# Designing a minibinder against a Bursaphelenchus NadR/Ttd14 AAA domain-containing protein

The target is a NadR/Ttd14 AAA domain-containing protein from Bursaphelenchus.

Target sequence: MSEIAAKIKENYNSKWQVFTVSEASSFLYTGRVERHTLNENQIYQWQKDVLKTIQQLESVYDNIADHETARHTLIICDRGGMDPKAYTPGEDTWNKILEELQTDEKQLLERYHIVIQMHTAPKEFYSTVNNPYRRENYDEAAEINQKYEKLWRNHHNFHSVDNFDARDQQDGWAKKSKQVYQHIKNIIDEN

Starting binder: SEPPQSIRVVIQLPFPIEYSRDGGDDDDDEDLEELMEEQQRLLEELVEIIEELLNEDDEDDDRR

A model of the two together, with the target as the first chain:
């Protein structure tokens, strides 16, 4: 490849690298913690450490992006900094954690450019659709998803993705994924 | 040239795993390990689709 062609490809090849940030509580539970056995002070420390872990994991990829000179970076976070609130007992405890970590809800929300809630198929289609989540567990999942939605709904770029096609009676994950892409692309294009 | 940009996205996957874990090796929820593997597969599929489209759309995309 000629030196000129390499320069053109390098300048024109402003490609995107894509990182994922694993869901922090699932990672921490691989250490075999049984939450139901923890006392109130242990739960407080556990939820604080979950948030600290989210922040540290995200910072790893932030630091890589900050030193990248050629590629754009997309960081896809599986849950985010507001999510530990759902499992923290009481607003006073949550606010104390935020103070100790020198942050607030505004910062936890604003660090993300976009928040996307991916919805499940409607309940009435679970028994007629082959999926990994059994119908008997649907109500628990819906309840928790509603709780997560309330945490993030005030984000200025909050979007819901529901690409279930009732005519096909299928949960179209590839279709949902393309809708997620479109929301991200719209943010990119606004720059 | 312009400095590269960085975009951070939170994805809320549809199946919360945290409520199903008790922290032990016992599987009282039947297929928790299978559910966790399926969630990872879904995330990986999402990421692959996004990465492919992001890098394809830059090819001839002129938004002037």
């Amino acid at each position: 490849m000629s030196e000129i062609a390499a320069k053109i490809k390098e300048n024109y090849n402003s490609k995107w690298q894509v990182f994922t940030v694993s869901e922090a509580s699932s990672f921490l539970y691989t250490g075999r913690v049984e939450r139901h056995t923890l006392n109130e002070n242990q739960i407080y420390q556990w939820q604080k450490d979950v948030l600290k872990t989210i922040q540290q994991l995200e910072s790893v990829y932030d630091n890589i992006a900050d030193h990248e000179t050629a590629r754009h970076t997309l960081i896809i976070c599986d849950r985010g900094g507001m999510d530990p609130k759902a499992y923290t007992p009481g607003e006073d405890t949550w606010n104390k954690i935020l103070e100790e970590l020198q942050t607030d809800e505004k910062q936890l929300l604003e660090r993300y450019h976009i928040v996307i809630q991916m919805h499940t198929a409607p309940k009435e289609f679970y028994s007629t659709v082959n999926n990994p989540y059994r119908r008997e567990n649907y109500d628990e999942a819906a309840e928790i998803n509603q709780k997560y939605e309330k945490l993030w709904r005030n984000h200025h770029n909050f979007h819901s993705v529901d690409n279930f096609d009732a005519r096909d009676q299928q949960d179209g994950w590839a279709k949902k994924s393309k809708q997620v892409y479109q929301h991200i692309k719209n943010i990119i294009d606004e720059n | 040239s312009e400095p590269p940009q960085s975009i951070r996205v939170v994805i809320q996957l549809p199946f919360p795993i945290e409520y199903s874990r008790d922290g032990g090796d016992d599987d009282d929820d039947e297929d928790l390990e299978e559910l966790m593997e399926e969630q990872q597969r879904l995330l990986e599929e999402l990421v692959e689709i996004i990465e492919e489209l992001l890098n394809e759309d830059d090819e001839d995309d002129d938004r002037r």

Every structure and outcome here is computed rather than measured, so real binding may differ.

## 1. S6G and L54F

We set the S6G, L54F variant against the incumbent, our starting binder, and its predicted binding is worse. On the binder's second helix, F54 keeps leucine's contacts with target W16, L74 and Y181 and adds V18 and I188. But binder I50 loses target V180, so perhaps the ring displaces the helix. Glycine, a poor strand former, could also loosen the binder's strand. We keep neither.

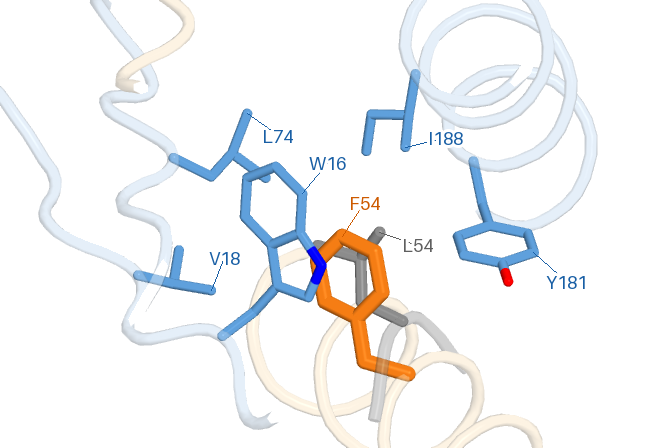
L54F near target W16, L74 and Y181, with the old side chain gray, the new one orange and target residues blue. Dashes in these pictures mark polar contacts in a single prediction; some don't hold up in repeat predictions, and the text doesn't count them.

## 2. I7M, V10I, L35I and N55D

What these replacements do, basically, is leave predicted binding as it was. M7 trades target W16 for I184, I187 and I188, while I10 keeps valine's partners. Both preserve the strand's backbone hydrogen bonds to the target, which may be what counts. On the second helix, I35 adds target P132, and D55 leaves target K15 and W16 for S14. The incumbent stays.

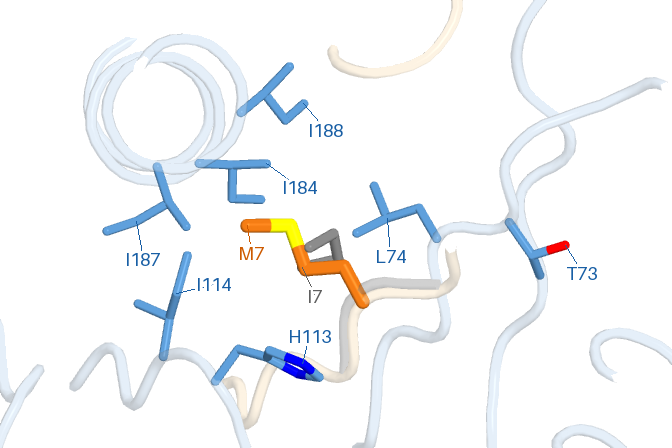
I7M among target L74, H113, I184, I187 and I188.

## 3. G24N and L42Q

So, G24N with L42Q versus the incumbent: they are predicted to bind the same. Binder loop position 24 has no lasting target contact either way. Q42, on the second helix, loses a backbone hydrogen bond to target W173 but still leans against it, apparently an adequate substitute for leucine. Neither is retained.

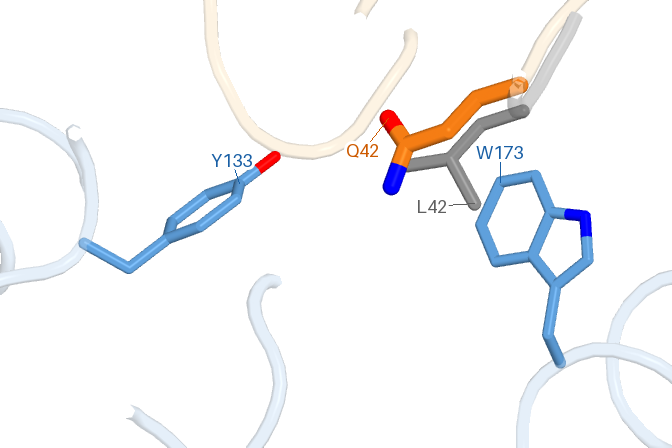
L42Q beside target Y133 and W173.

## 4. P16L, E18K, E45M and I50W

The short version for this set: likely much worse binding. In the binder's loop, L16 leaves target I144 and Y148 for Y126. On the helices, K18 loses target Y87 and M45 loses W173. W50 keeps target V180, Y181 and I184 and even hydrogen-bonds to S177, but its bulk may unsettle the surrounding fit. We cannot single out a cause, and we drop all four.

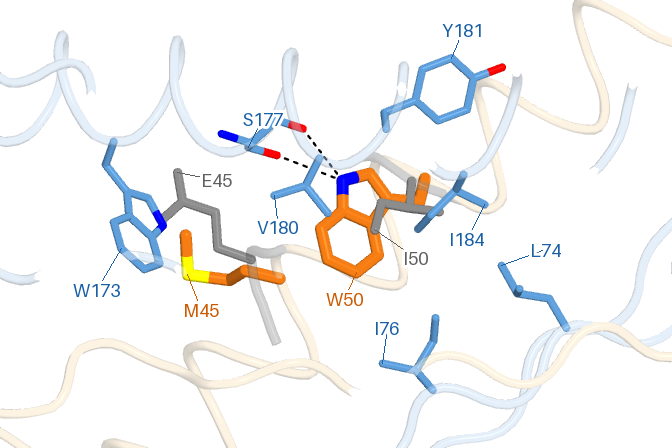
I50W and E45M near target W173, S177, V180 and Y181.

## 5. I11E, P14Y, I50W and E51L

Carrying these replacements, the binder is expected to bind far worse than the incumbent. It has no reliable modelled placement, so we can only reason from the old contacts. I11E puts a charge where the strand meets hydrophobic target I76, I116 and M118, a plausible burial penalty. P14Y and I50W add bulk at close contacts, and E51L changes the partner of target V18. None survives.

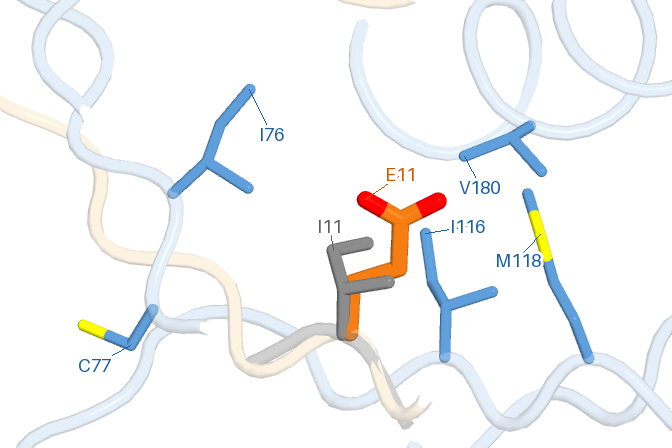
I11E with target I76, I116 and M118.

## 6. D22L and L42V

D22L with L42V probably makes no difference to binding. On the first helix, D22 only grazes target R35 and H36, whereas leucine rests against R35 and Y87. V42 keeps target W173 but loses the backbone hydrogen bond. Gains and losses may cancel, and the incumbent stands.

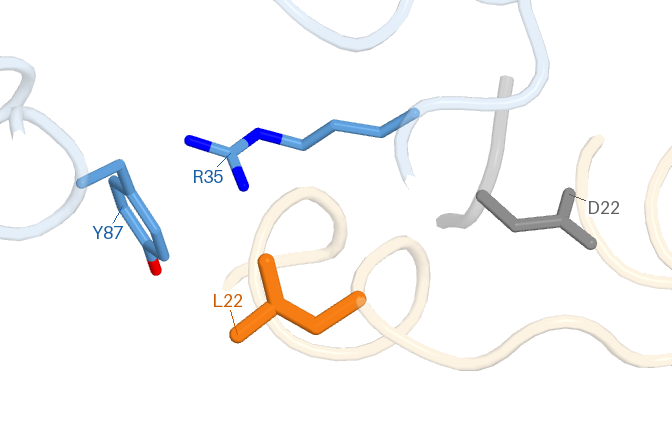
D22L near target R35 and Y87, with the old binder superimposed on the new pose.

## 7. R8K, V9A, F15T and L42Q

Against the incumbent, this variant's predicted binding is judged equivalent. K8 preserves the salt bridge to target D62 and adds one to E58, so either positive side chain seems to suit. A9 gives up target I114 and I184 but keeps its backbone pairing. In the loop, T15 trades target Y133 for I144, and Q42 again holds W173. We carry nothing forward.

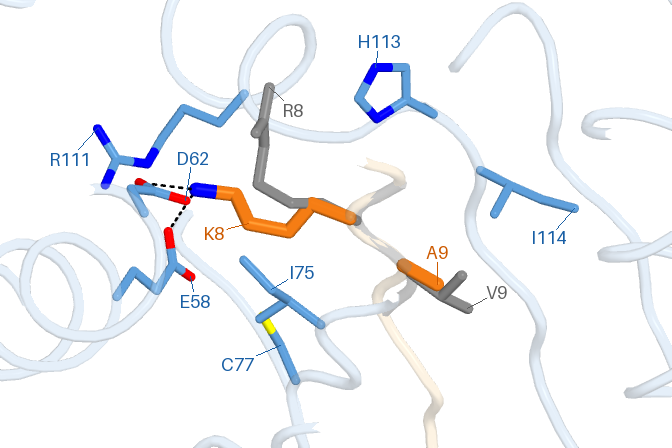
R8K and V9A with target E58, D62, I75 and I114.

## 8. I11V and P16S

What I11V and P16S do together is boost predicted binding. The smaller V11 still touches target I76 and M118, although it loses I116 and a backbone bond to R79. In the loop, S16 offers a hydroxyl that proline lacks, hydrogen-bonding to target E23 and Y148. Its neighbors, binder F15 and I17, gain backbone bonds to target R79 and E23. A better seated loop may explain the gain, though neither replacement is isolated. This becomes our incumbent.

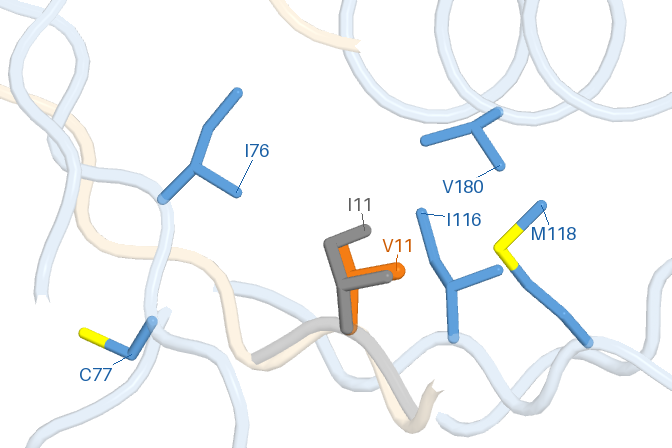
I11V beside target I76, I116 and M118.

## 9. L32Q, V47P, L54I and E59K

So, this variant versus the new incumbent: it is predicted to bind far more weakly. Along the second helix, Q32 loses target Y29 and T30, P47 loses V18, and I54 loses W16 and Y181. K59, in the tail, makes no lasting contact, just like the glutamate. Proline in mid-helix breaks backbone hydrogen bonding, which could disturb this whole face. We discard the set.

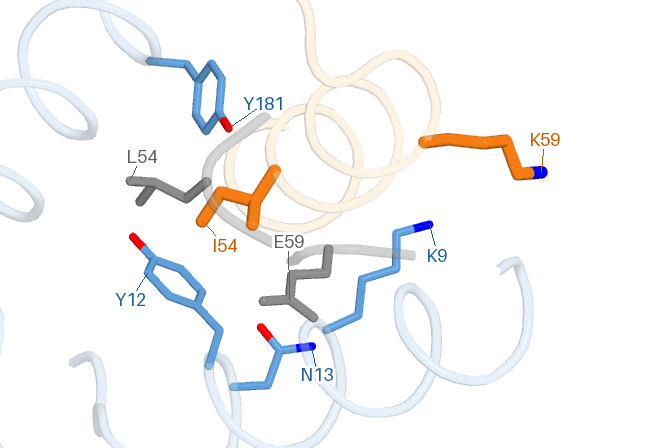
L54I and E59K with target K9, Y12, N13 and Y181, the old binder superimposed on the new pose.

## 10. I49F and L53V

The short version for I49F and L53V: likely no change in binding. On the second helix, F49 keeps target S177 and swaps A174 for K178. V53 stays against target Y181 without leucine's backbone hydrogen bond. These positions seem flexible about size, and the incumbent remains.

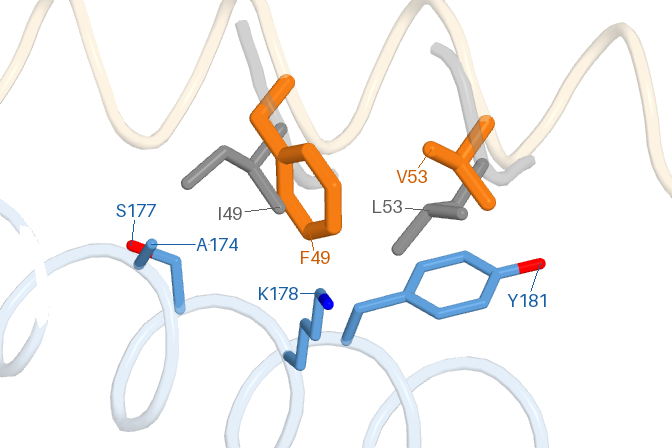
I49F and L53V along target A174, S177, K178 and Y181.

## 11. V10N and E38K

Carrying V10N and E38K, the binder is modelled to bind like the incumbent. N10 preserves the strand pairing and contacts with target Y112, V115 and W152. It also hydrogen-bonds to the backbone of target R79, perhaps offsetting the cost of a polar group here. K38, on the second helix, loses target Y133. We keep neither.

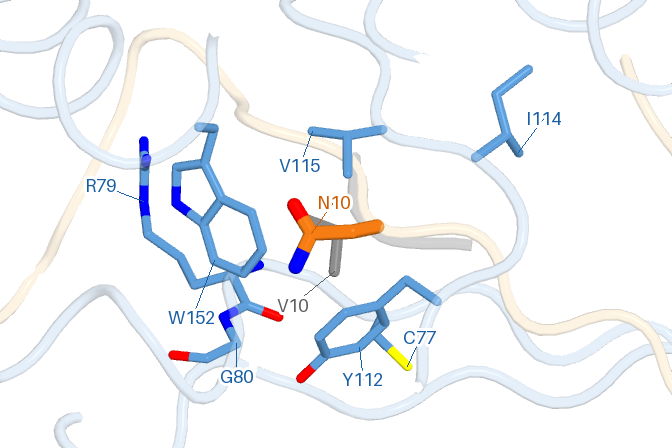
V10N among target R79, Y112, V115 and W152.

## 12. I7Q, L13Y, L46S and L54I

This combination probably impairs binding. On the strand, Q7 hydrogen-bonds to target H113 but loses L74, and in the loop Y13 trades target W173 for M118. On the second helix, S46 leaves target S177 and V180 to bond with Y181, while I54 exchanges Y181 for I188. My inference is that the new hydrogen bonds do not repay the lost hydrophobic packing. The incumbent holds.

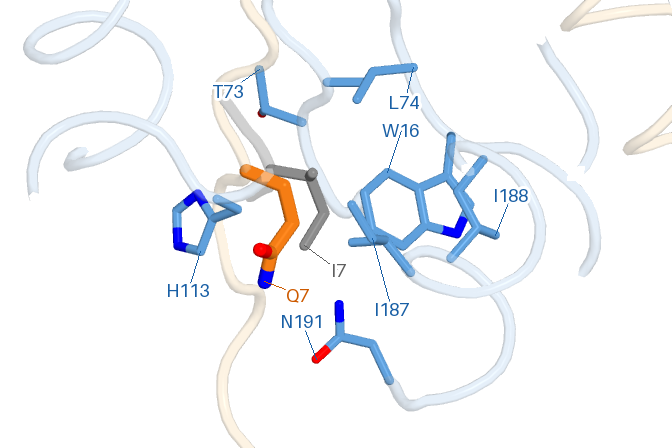
I7Q with target W16, L74, H113 and I187.

## 13. S6Q, R8K, E18M and I50V

When we compare this variant with the incumbent, predicted binding comes out equivalent. Q6 settles against target A65, K8 again bridges to E58 and D62, and V50 keeps Y181 but loses V180. Binder E18 has a salt bridge to target R35 and hydrogen bonds to S25, Y29, W46 and Q47. Methionine surrenders these and lies against target D83, P84 and Y87. So that network is either dispensable or compensated here. Nothing is adopted.

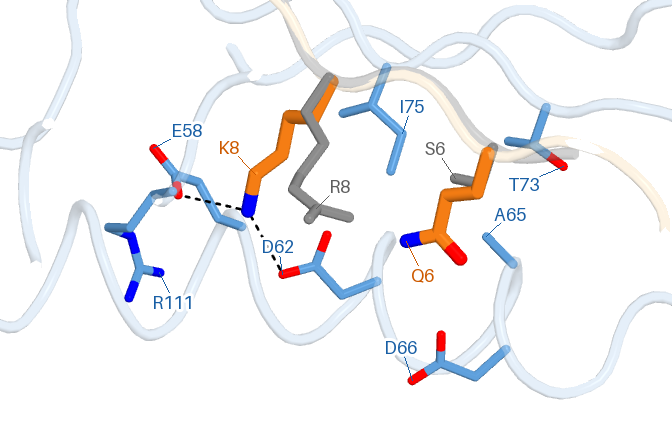
R8K and S6Q near target E58, D62 and A65.

## 14. S1V, F15G, D27N and L46M

What this set does, basically, is leave expected binding unchanged. Binder positions 1 and 27 remain without lasting contacts. G15 loses target Y133 and E136 but keeps its backbone bond to R79, suggesting the ring matters little. M46 holds target S177 and V180 and reaches M118 and W173, keeping that spot hydrophobic. We stay with the incumbent.

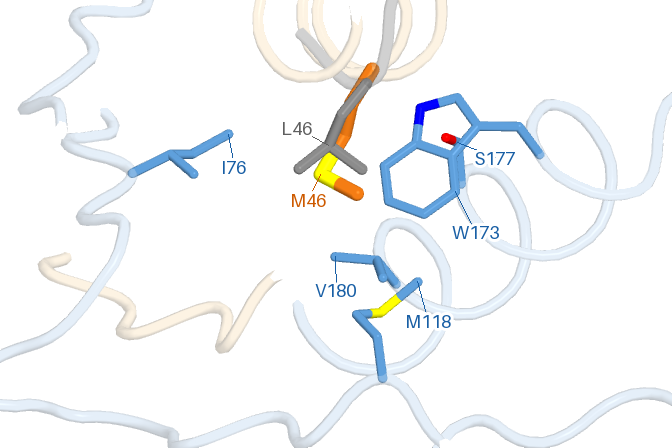
L46M among target M118, W173, S177 and V180.

## 15. S6Q, Y19A, D29P and V47A

So, these four versus the incumbent: the variant is predicted to bind tighter. Q6 hydrogen-bonds to target D62, which serine does not. On the first helix, A19 gives up target E143, I144 and K147 and nestles against Y87. Nearby, binder L13 and P14 gain backbone bonds to target D78 and T120.

P29 makes no lasting target contact but sits at the start of the second helix, where proline is often comfortable. A47 only brushes target V18 and T20. Smaller side chains may let the binder settle, but no replacement earns the credit alone, and S6Q has already appeared in a neutral design. All four enter the incumbent.

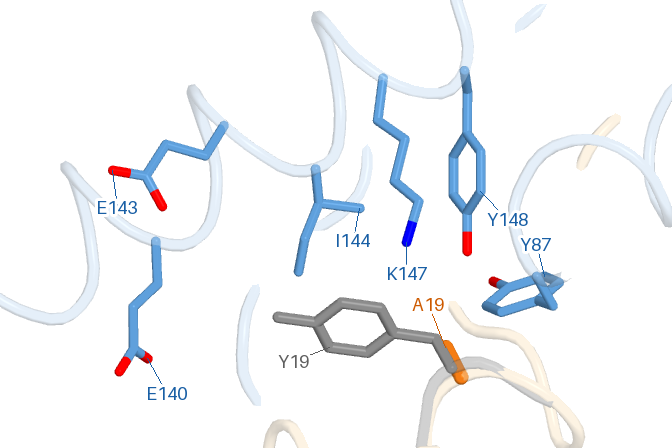
Y19A with target Y87, E143, I144 and K147.

## 16. P14M and Q40L

The short version for P14M and Q40L: likely much worse binding. M14 leaves target W173 for Q117, M118, H119 and N145, while binder L13 and I17 lose backbone bonds to target D78 and E23. On the second helix, L40 cannot make glutamine's hydrogen bond to target S22. Both designs that replace P14 fare badly, so its rigid ring may shape the loop, although neither isolates it. We reject the pair.

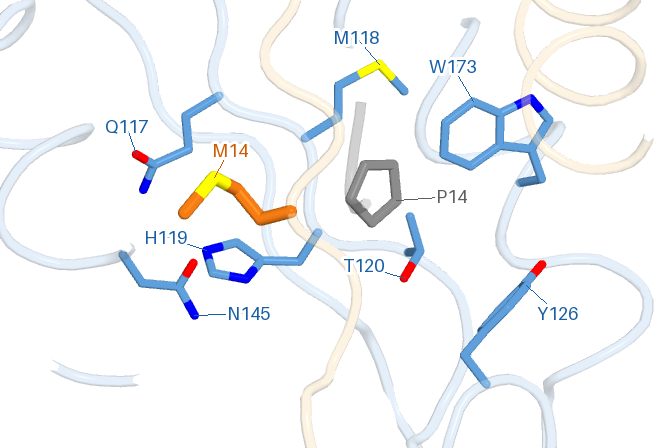
P14M near target Q117, M118, T120 and W173.

## 17. I17T and E33D

Carrying I17T and E33D, the binder is expected to match the incumbent. On the first helix, the T17 hydroxyl adds hydrogen bonds to target E23 and S26. However, binder Q39 and Q40 lose theirs to target D78 and S22, perhaps an even trade. Binder position 33 has no lasting contact either way. The incumbent stays.

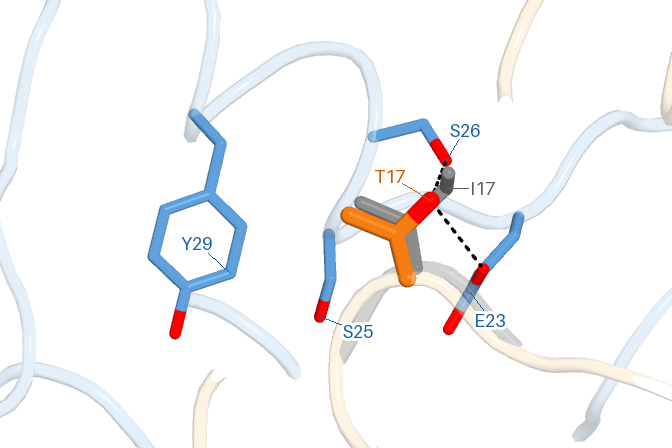
I17T beside target E23, S26 and Y29.

## 18. Q5M, F15T, D22A and L53E

These replacements probably leave binding as it is. Just before the strand, M5 keeps target W16 and H72 but loses the hydrogen bond to N191. T15 only skims target R79, A22 loses the salt bridge to R35 while still touching it, and E53 remains against Y181. The lost bonds appear individually minor, and we keep the incumbent.

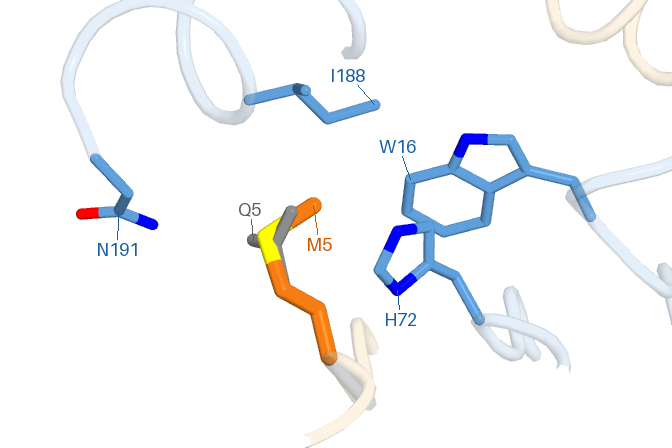
Q5M with target W16, H72 and N191.

## What this target wants

The best design is design 15, which carries S6Q, I11V, P16S, Y19A, D29P and V47A. It has a confidently modelled interface and is predicted to bind better than the start.

Final binder: SEPPQQIRVVVQLPFSIEASRDGGDDDDPEDLEELMEEQQRLLEELAEIIEELLNEDDEDDDRR

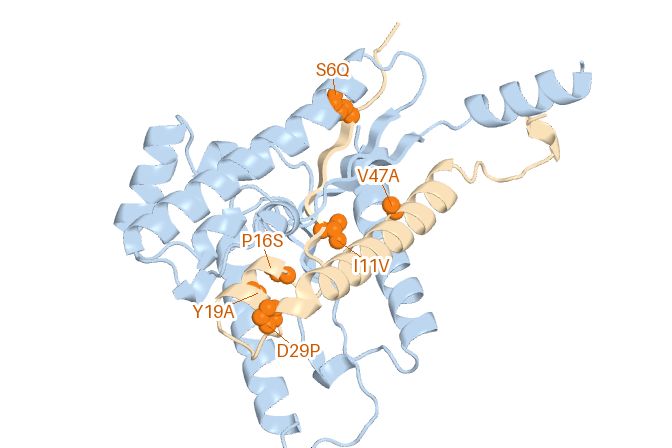
The final complex, with the target pale blue, the binder pale orange and side chains that differ from the start as orange spheres.

The predictions favor a binder strand, around positions 5 to 12, that pairs with two target strands, along T73 to C77 and H113 to M118. They favor hydrophobic side chains at binder 7 and 11, and arginine or lysine at 8, facing target D62. Binder 9 and 10 are more forgiving while the backbone pairing holds.

Beyond the strand, the favored binder keeps P14 against target T120 and W173, with serine at 16 bonding to target E23 and alanine at 19 beside Y87. On the second helix, it has leucine or methionine at 46 and isoleucine or valine at 50, facing the target's S177 to Y181 stretch. Leucine at 54 meets target W16 and Y181. Binder 15, 22, 42 and 53 tolerate varied chemistry.

The predictions disfavor designs with a charge at binder 11, a large residue replacing P14, tryptophan at 50, proline at 47, polar residues at 7 and 46, or substitutes for L54. Each comes with other replacements, so these warnings are inferences. Throughout, extra contacts alone are a poor guide, and the favored designs preserve the fit of strand, loop and helix together.